Engineer: The target is an SSCRP protein from Trichoderma, possibly just one domain of it.

Target sequence: MKARAAIALVAGLLANTSTAQTSLGELSFGSPQCGSGKLNNINAADCNTAIPQLLAAHCSGGVCSIPAATGGALESAISVLVGKCEVFIGAFADGKAVTFNEDSVQQAFPGFISQCLATSGGFGSPILISTDGVIRLVISNGQSGGG

Starting binder, a 76-residue minibinder: QTLKQRVRKLLFKIYKDAVKEIIEAKSLEELEKVKKKYEKKFKKLENSAAAKEVPTIFETFEALVGQKKDELKAQQ

In silico complex, binder last:
Amino acid sequence: MKARAAIALVAGLLANTSTAQTSLGELSFGSPQCGSGKLNNINAADCNTAIPQLLAAHCSGGVCSIPAATGGALESAISVLVGKCEVFIGAFADGKAVTFNEDSVQQAFPGFISQCLATSGGFGSPILISTDGVIRLVISNGQSGGG
Amino acid sequence: QTLKQRVRKLLFKIYKDAVKEIIEAKSLEELEKVKKKYEKKFKKLENSAAAKEVPTIFETFEALVGQKKDELKAQQ
């Protein structure tokens, strides 16, 4: 007697589970936070190799994607390690999948690298955050604790 | 529905509230008050199972305060 209503409700629920994604578009970043504490031993040449690999792996048509987090994590993320540089892009979007414009991060990385890995070296794991607090760019040496 | 999921949602809400107040801070003195306020809130959750899965949220909060501090100094 109520089978038709139950079928319709099931179809509606299935539609709601397939498309959870946050589109951020263009990003603006604040100033790099180069860190303090222990010397980070990050290799800038390795970072310059890692960044194109990360973008090629996750970006298409000028748009980058971060897949939804697993295991209940708050932050969805992508990363690549080359030698003594791990490049990480994370999103605080409650673990949801996220998209953003490739140009925004591609334009941000060179200044981030040069400022934090200049001749004086750096400490900790340098961080650069979008002005809305959602996207963070992090580089580390890829060794125990990134630091 | 689990306790860990509830704490995770609370931690994310605290972070989002902190971001809003950091963006709205108009002086270094106001920013320092915001920093101390949210450090206390994060400290209450730092030993939770959910917080141990997202240690980066604390580092990110500190970095965002640093970014805002740099912005306010440039305006002075």

What does the site look like?

Analyst: On the target, strand residues Ile127, Ile129 and Arg136 lie among loops carrying Ser31, Gln33, Leu74, Glu75, Phe92, Asp94 and Gly133. The binder meets them with helices 1 and 3. All structures and binding changes here are computer predictions, with no laboratory measurement behind them. Each round edits the parent sequence, the best binder so far.

Engineer: The first round changes threonine 60 to leucine and glutamine 67 to methionine, both in helix 3. Thr60 touches the target's Phe92, Ile129 and Arg136. Gln67 meets its Gly30, Gln33 and Ile129, hydrogen-bonding to the Ile129 backbone.

Analyst: The pair is predicted to bind worse. Leu60 keeps threonine's partners, but Met67 retains only the target's Gly30. Losing the amide's hydrogen bond may be the cost, though the edits aren't separated.

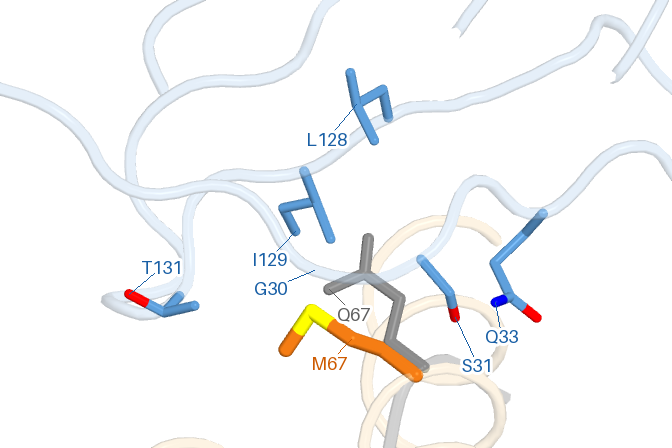
Glutamine 67 to methionine near the target's Gly30, Gln33 and Ile129, with the old side chain gray, the new one orange and target residues blue. Throughout, dashed lines are the polar contacts of just the one model drawn; the text follows the consensus of the predictions, so the two can differ.

Engineer: What about alanine 63 to isoleucine? This helix 3 alanine rests against the target's Gln33 and Ile127.

Analyst: Predicted affinity decreases sharply. Ile63 adds the target's Ile129, but the binder's Arg8 and Asp70 each lose a hydrogen bond. A branched side chain probably wedges this close-fitting interface apart.

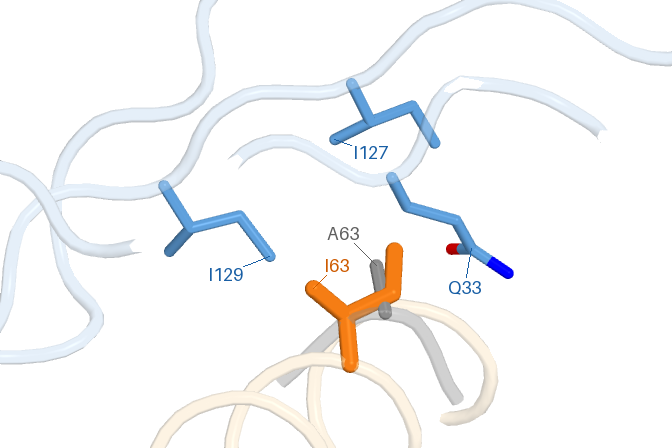
Alanine 63 to isoleucine beside the target's Gln33, Ile127 and Ile129.

Engineer: In helix 1, Arg8 lies against the target's Gly72 and Leu74 and hydrogen-bonds to the Gly72 backbone. And arginine 8 to leucine?

Analyst: Computed binding is about unchanged. Leu8 keeps only the target's Leu74, which suggests the hydrogen bond is dispensable. The parent sequence stays.

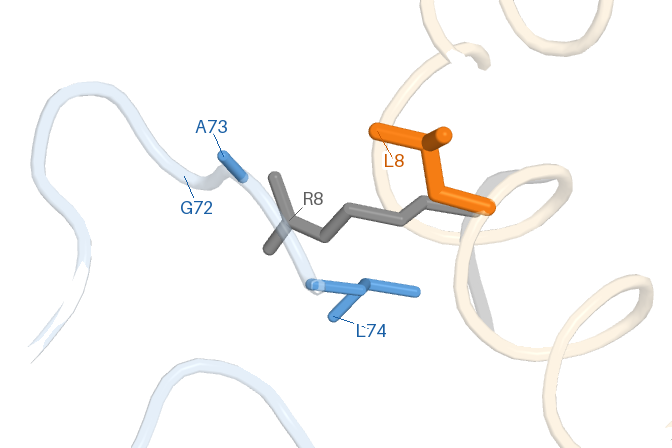
Arginine 8 to leucine by the target's Gly72, Ala73 and Leu74.

Engineer: Next are tyrosine 15 to lysine and valine 19 to isoleucine, in helix 1. Tyr15 contacts the target's Phe92 and hydrogen-bonds to its Gly133 backbone. Val19 just grazes its Asp132 and Gly133.

Analyst: The modelled interaction gets much weaker, and the binder's placement is too uncertain to read contacts. I suspect the exchange of a ring for a charge beside the target's Phe92, but Ile19 could contribute.

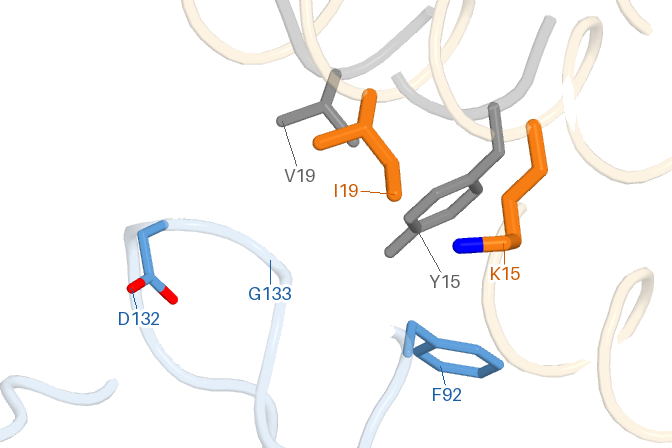
Tyrosine 15 to lysine and valine 19 to isoleucine, with the target's Phe92, Asp132 and Gly133.

Engineer: How about phenylalanine 12 to methionine with glutamine 67 to aspartate? Phe12, in helix 1, covers the target's Leu74, Phe92, Ala93 and Asp94, while Gln67 bonds to its Ile129 backbone.

Analyst: Computed binding goes down. Met12 loses the target's Ala93 and Asp94, and the shorter Asp67 bonds to its Ser31 backbone, leaving Ile129. Either reduced coverage or reduced reach could be responsible.

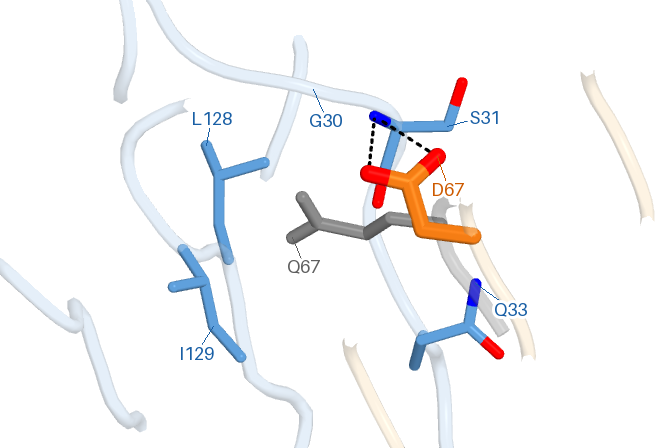
Glutamine 67 to aspartate near the target's Gly30, Ser31 and Ile129.

Engineer: Now isoleucine 23 to phenylalanine and glutamate 59 to serine. Ile23, in helix 1, brushes the target's Thr131, and Glu59, in helix 3, has no lasting partner on the target.

Analyst: This version is predicted to bind worse. Neither new residue settles against the target. Contacts elsewhere both form and break, without clearly explaining the drop.

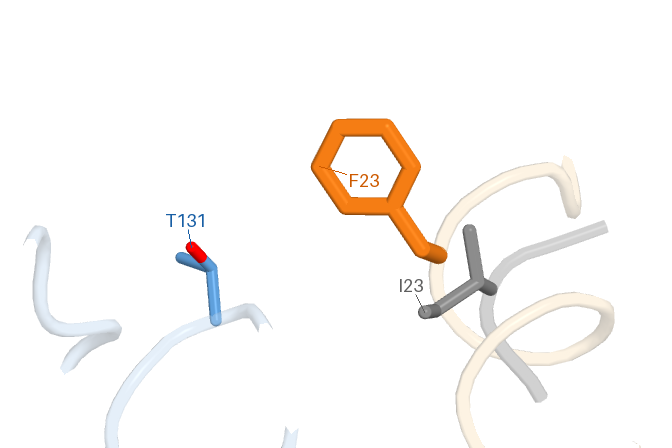
Isoleucine 23 to phenylalanine, with the target's Thr131.

Engineer: What does phenylalanine 12 to tyrosine do alone? The existing ring spans the target's Leu74, Phe92, Ala93 and Asp94.

Analyst: Predicted affinity increases, and Tyr12 enters the parent sequence. Its partners are unchanged. A hydroxyl may suit the polar edge near the target's Asp94, but no new hydrogen bond appears to confirm that.

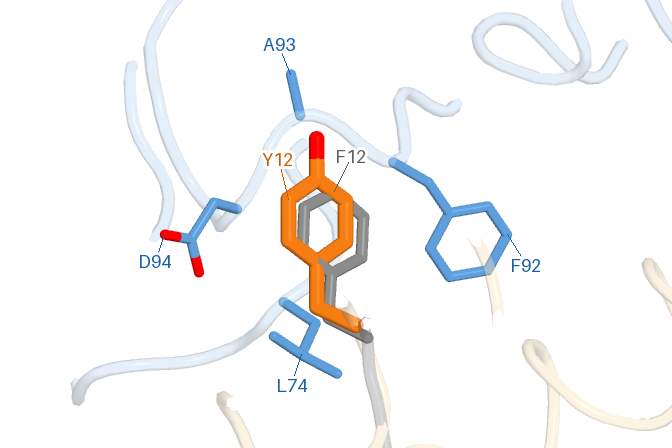
Phenylalanine 12 to tyrosine among the target's Leu74, Phe92, Ala93 and Asp94.

Engineer: Then isoleucine 23 to phenylalanine with aspartate 70 to asparagine. Ile23 skims the target's Thr131 and Asp132. Asp70, in helix 3, hydrogen-bonds to its Ser31 and Gln33.

Analyst: The modelled interaction gets weaker. Phe23 finds no stable partner, and Asn70 loses the hydrogen bonds. A carboxylate is probably the better acceptor here, though Phe23 was also in an earlier losing pair.

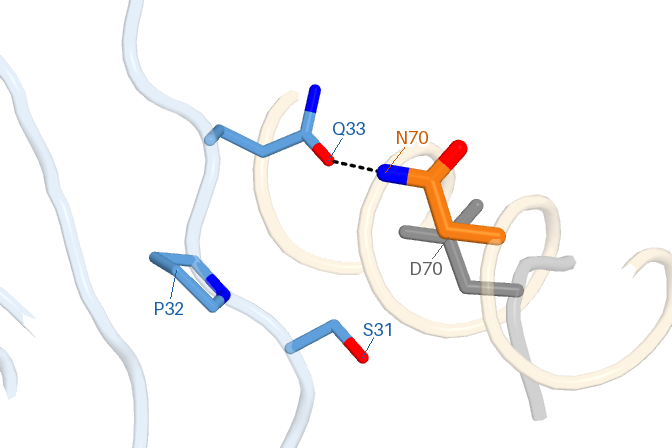
Aspartate 70 to asparagine beside the target's Ser31 and Gln33.

Engineer: And tyrosine 15 to phenylalanine with valine 54 to alanine? Tyr15 has the target's Phe92 and its Gly133 backbone bond, and Val54, in helix 3, touches its Leu74.

Analyst: Predicted affinity holds roughly level, so neither edit is kept. Phe15 stays against the target's Phe92 without the hydrogen bond, and Ala54 hardly reaches Leu74. The ring seems to matter more than its hydroxyl.

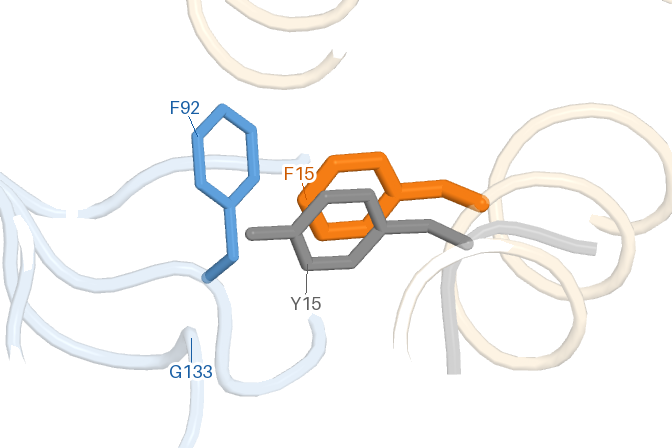
Tyrosine 15 to phenylalanine by the target's Phe92 and Gly133.

Engineer: Next come tyrosine 12 to isoleucine and valine 19 to proline. Tyr12 covers the target's Leu74 and Phe92 through Asp94, and Val19 now rests on its Gly133.

Analyst: Computed binding goes down. Ile12 reaches only the target's Leu74, Pro19 loses contact, and the binder's Tyr15 loses its hydrogen bond. The missing ring could explain it, as could proline distorting helix 1.

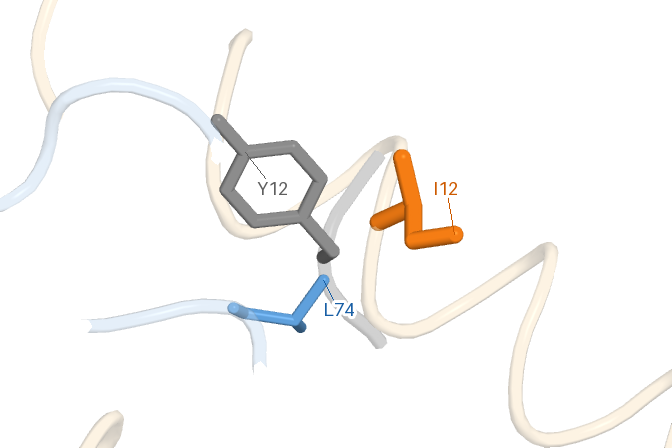
Tyrosine 12 to isoleucine near the target's Leu74, with the old binder overlaid on the new pose.

Engineer: What about tyrosine 15 to arginine with leucine 64 to histidine? Tyr15 meets the target's Phe92 and Gly133, while Leu64, in helix 3, lies against its Ile129 and Gly133.

Analyst: The pair is predicted to bind far worse, and the binder shifts. His64 keeps leucine's partners. Arg15 leaves the target's Phe92 and forms a salt bridge with Glu75, close to the like-charged Arg136. That bridge seems a poor substitute for ring packing, although His64 may share the blame.

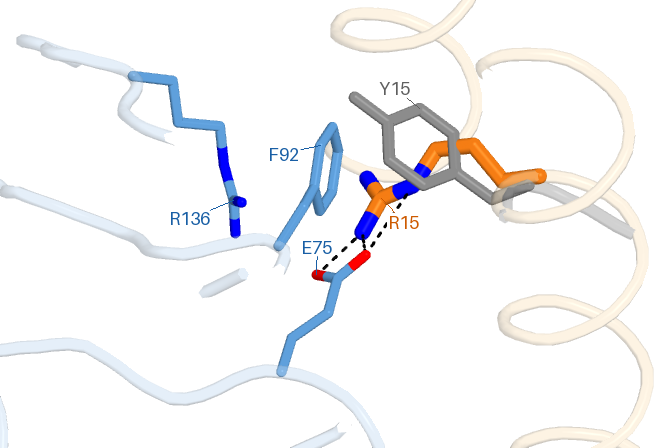
Tyrosine 15 to arginine near the target's Glu75, Phe92 and Arg136, with the old binder overlaid on the new pose.

Engineer: And glutamate 59 to glutamine? Glu59 has no consistent contact with the target.

Analyst: The modelled interaction stays much the same, as does the parent sequence. Gln59 doesn't engage the target either, so this charge appears to matter little.

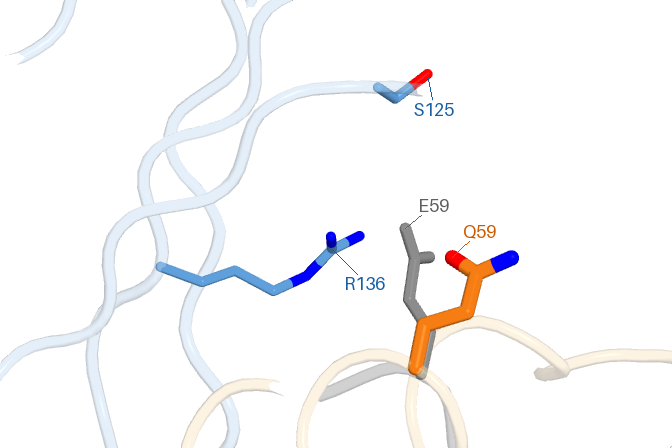
Glutamate 59 to glutamine, with the target's Ser125 and Arg136.

Engineer: Now threonine 60 to arginine and glutamine 67 to asparagine. Thr60 sits against the target's Phe92, Ile129 and Arg136, and Gln67 bonds to its Ile129 backbone.

Analyst: Predicted affinity decreases steeply. Arg60 pairs with the target's Glu75 and bonds to the Gly133 and Val134 backbones, but lies near the positive Arg136. Asn67 bonds to the target's Ser31 and Gln33. Both leave Ile129, and that loss or the charge repulsion may outweigh the added bonds.

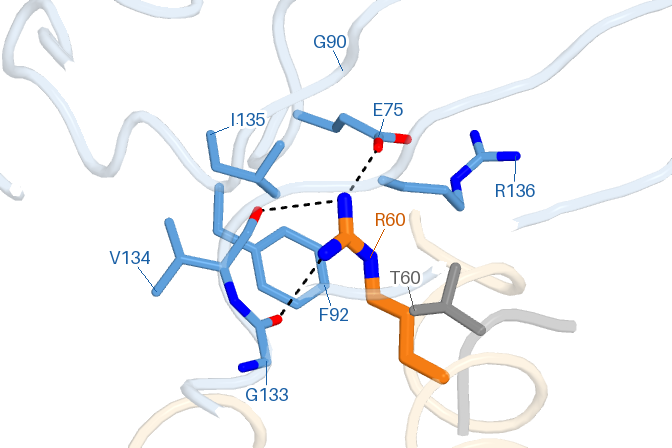
Threonine 60 to arginine among the target's Glu75, Phe92, Gly133, Val134 and Arg136.

Engineer: How do tyrosine 12 to histidine and isoleucine 23 to leucine fare? Tyr12 spans the target's Leu74 and Phe92 through Asp94, and Ile23 lightly touches its Thr131 and Asp132.

Analyst: Computed binding goes down a long way. His12 hydrogen-bonds to the target's Asp94 and keeps Leu74, but loses Phe92 and Ala93. Leu23 remains peripheral, so the smaller, more polar ring is the likelier cause.

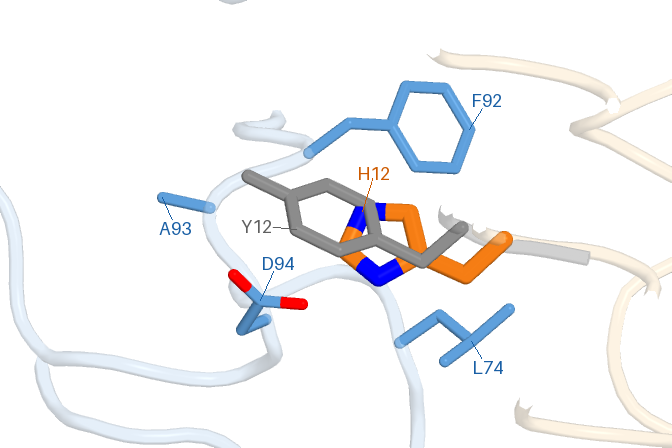
Tyrosine 12 to histidine beside the target's Leu74, Phe92, Ala93 and Asp94.

Engineer: Next, alanine 49 to proline and leucine 64 to methionine. Ala49 sits in a binder loop without regular target contact, and Leu64 touches the target's Ile129 and Gly133.

Analyst: The modelled interaction gets stronger, and both edits join the parent sequence. Met64 keeps those partners and Pro49 stays off the target. The binder's Lys9 gains a salt bridge to the target's Asp94, and its Gln67 a bond to the Gly30 backbone, while some other contacts fade. Flexible methionine may fit better, or proline may stiffen the loop, but neither is isolated.

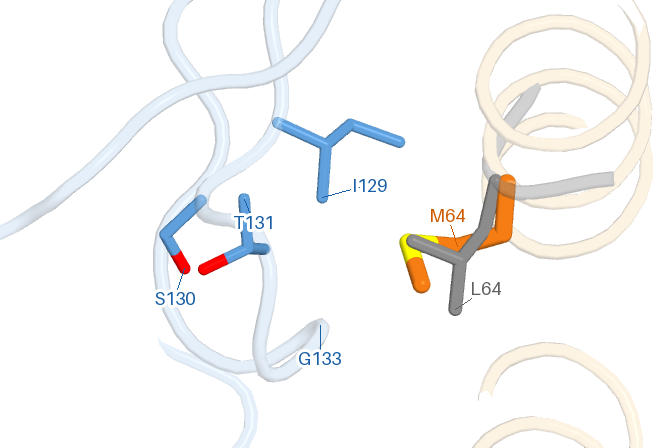
Leucine 64 to methionine by the target's Ile129 and Gly133.

Engineer: What about tyrosine 15 to glutamate? Tyr15 lies against the target's Phe92 and Gly133, still with its backbone bond.

Analyst: This single edit is predicted to bind much worse. Glu15 keeps only the target's Phe92, and the binder's Lys9 loses its salt bridge. Given the lysine and arginine results, this spot seems to disfavor charge of either sign.

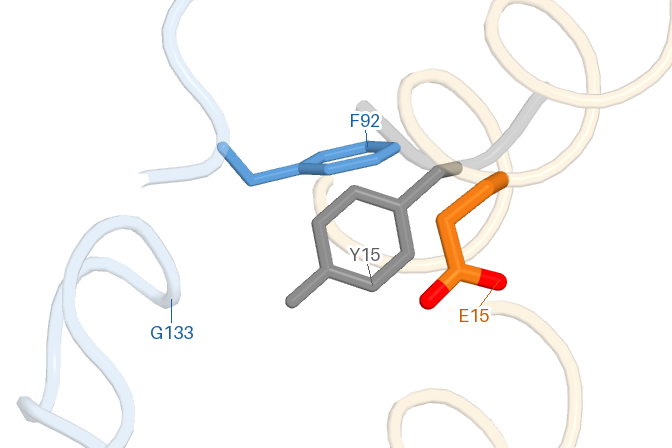
Tyrosine 15 to glutamate near the target's Phe92 and Gly133.

Engineer: And leucine 10 to lysine with glycine 66 to glutamate? Leu10, in helix 1, doesn't engage the target, and Gly66, in helix 3, only grazes its Gln33.

Analyst: Computed binding hardly moves, so neither carries forward. Lys10 stays clear, Glu66 leans on the target's Gln33, and the binder's Gln67 loses its Gly30 bond. Gain and loss may cancel.

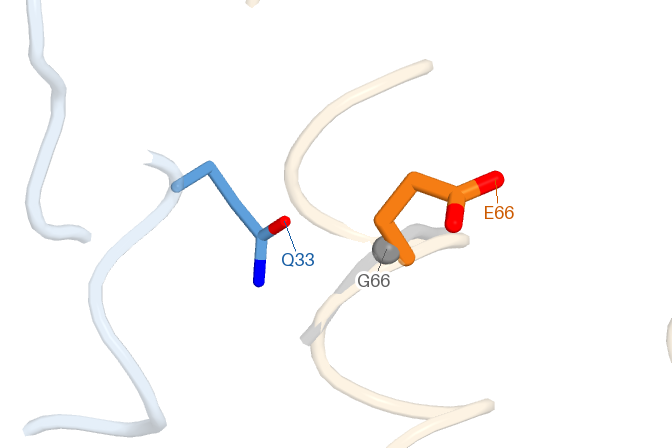
Glycine 66 to glutamate beside the target's Gln33.

Engineer: Then alanine 63 to serine and aspartate 70 to glutamate. Ala63 now meets the target's Gln33, Ile127 and Ile129, and Asp70 hydrogen-bonds to its Ser31 and Gln33.

Analyst: Predicted affinity decreases greatly. Ser63 loses the target's Ile129, and Glu70 bonds only to its Ser31. A hydroxyl may sit poorly against isoleucines, or glutamate may be too long to keep both bonds.

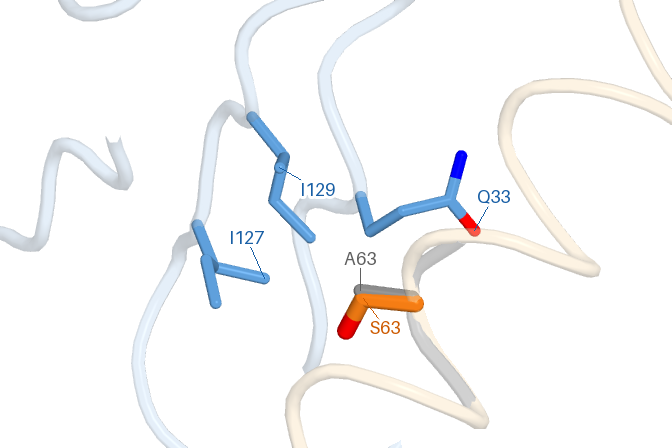
Alanine 63 to serine by the target's Gln33, Ile127 and Ile129.

Engineer: Which design comes out best overall?

Analyst: The one carrying phenylalanine 12 to tyrosine, alanine 49 to proline and leucine 64 to methionine. It is predicted to bind far better than the start, with a confidently modelled interface.

Final sequence: QTLKQRVRKLLYKIYKDAVKEIIEAKSLEELEKVKKKYEKKFKKLENSPAAKEVPTIFETFEAMVGQKKDELKAQQ

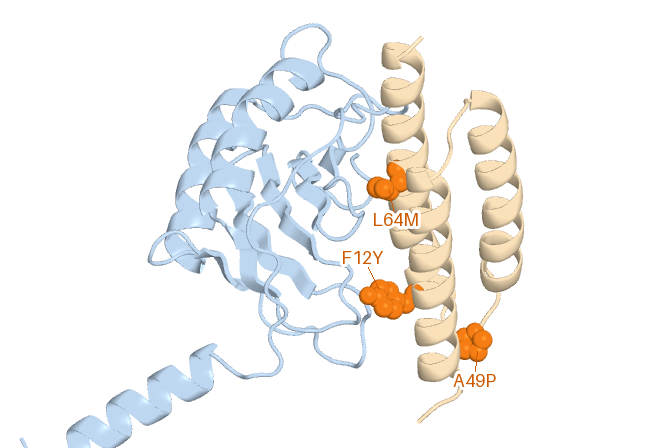
The whole final complex, with the target pale blue, the binder pale orange and side chains that differ from the start as orange spheres.

Engineer: So what does this target want from a binder?

Analyst: In helix 1, the predictions favor large aromatic rings around the target's Leu74 and Phe92: tyrosine at binder position 12, and tyrosine or phenylalanine at 15. In helix 3, they favor alanine at 63 and a flexible hydrophobic residue such as methionine at 64, against the target's Ile127 and Ile129. They also support keeping the binder's compact Thr60 by the target's Phe92, Gln67 within reach of the target's backbone, and Asp70 bonded to its Ser31 and Gln33, though evidence for 60, 64, 67 and 70 comes from paired edits. Binder positions 8, 10, 54, 59 and 66 look more tolerant.

The predictions argue against charge at binder position 15, smaller side chains at 12, bulk at 63, arginine beside the target's Arg136, and giving up close hydrophobic packing for extra polar bonds.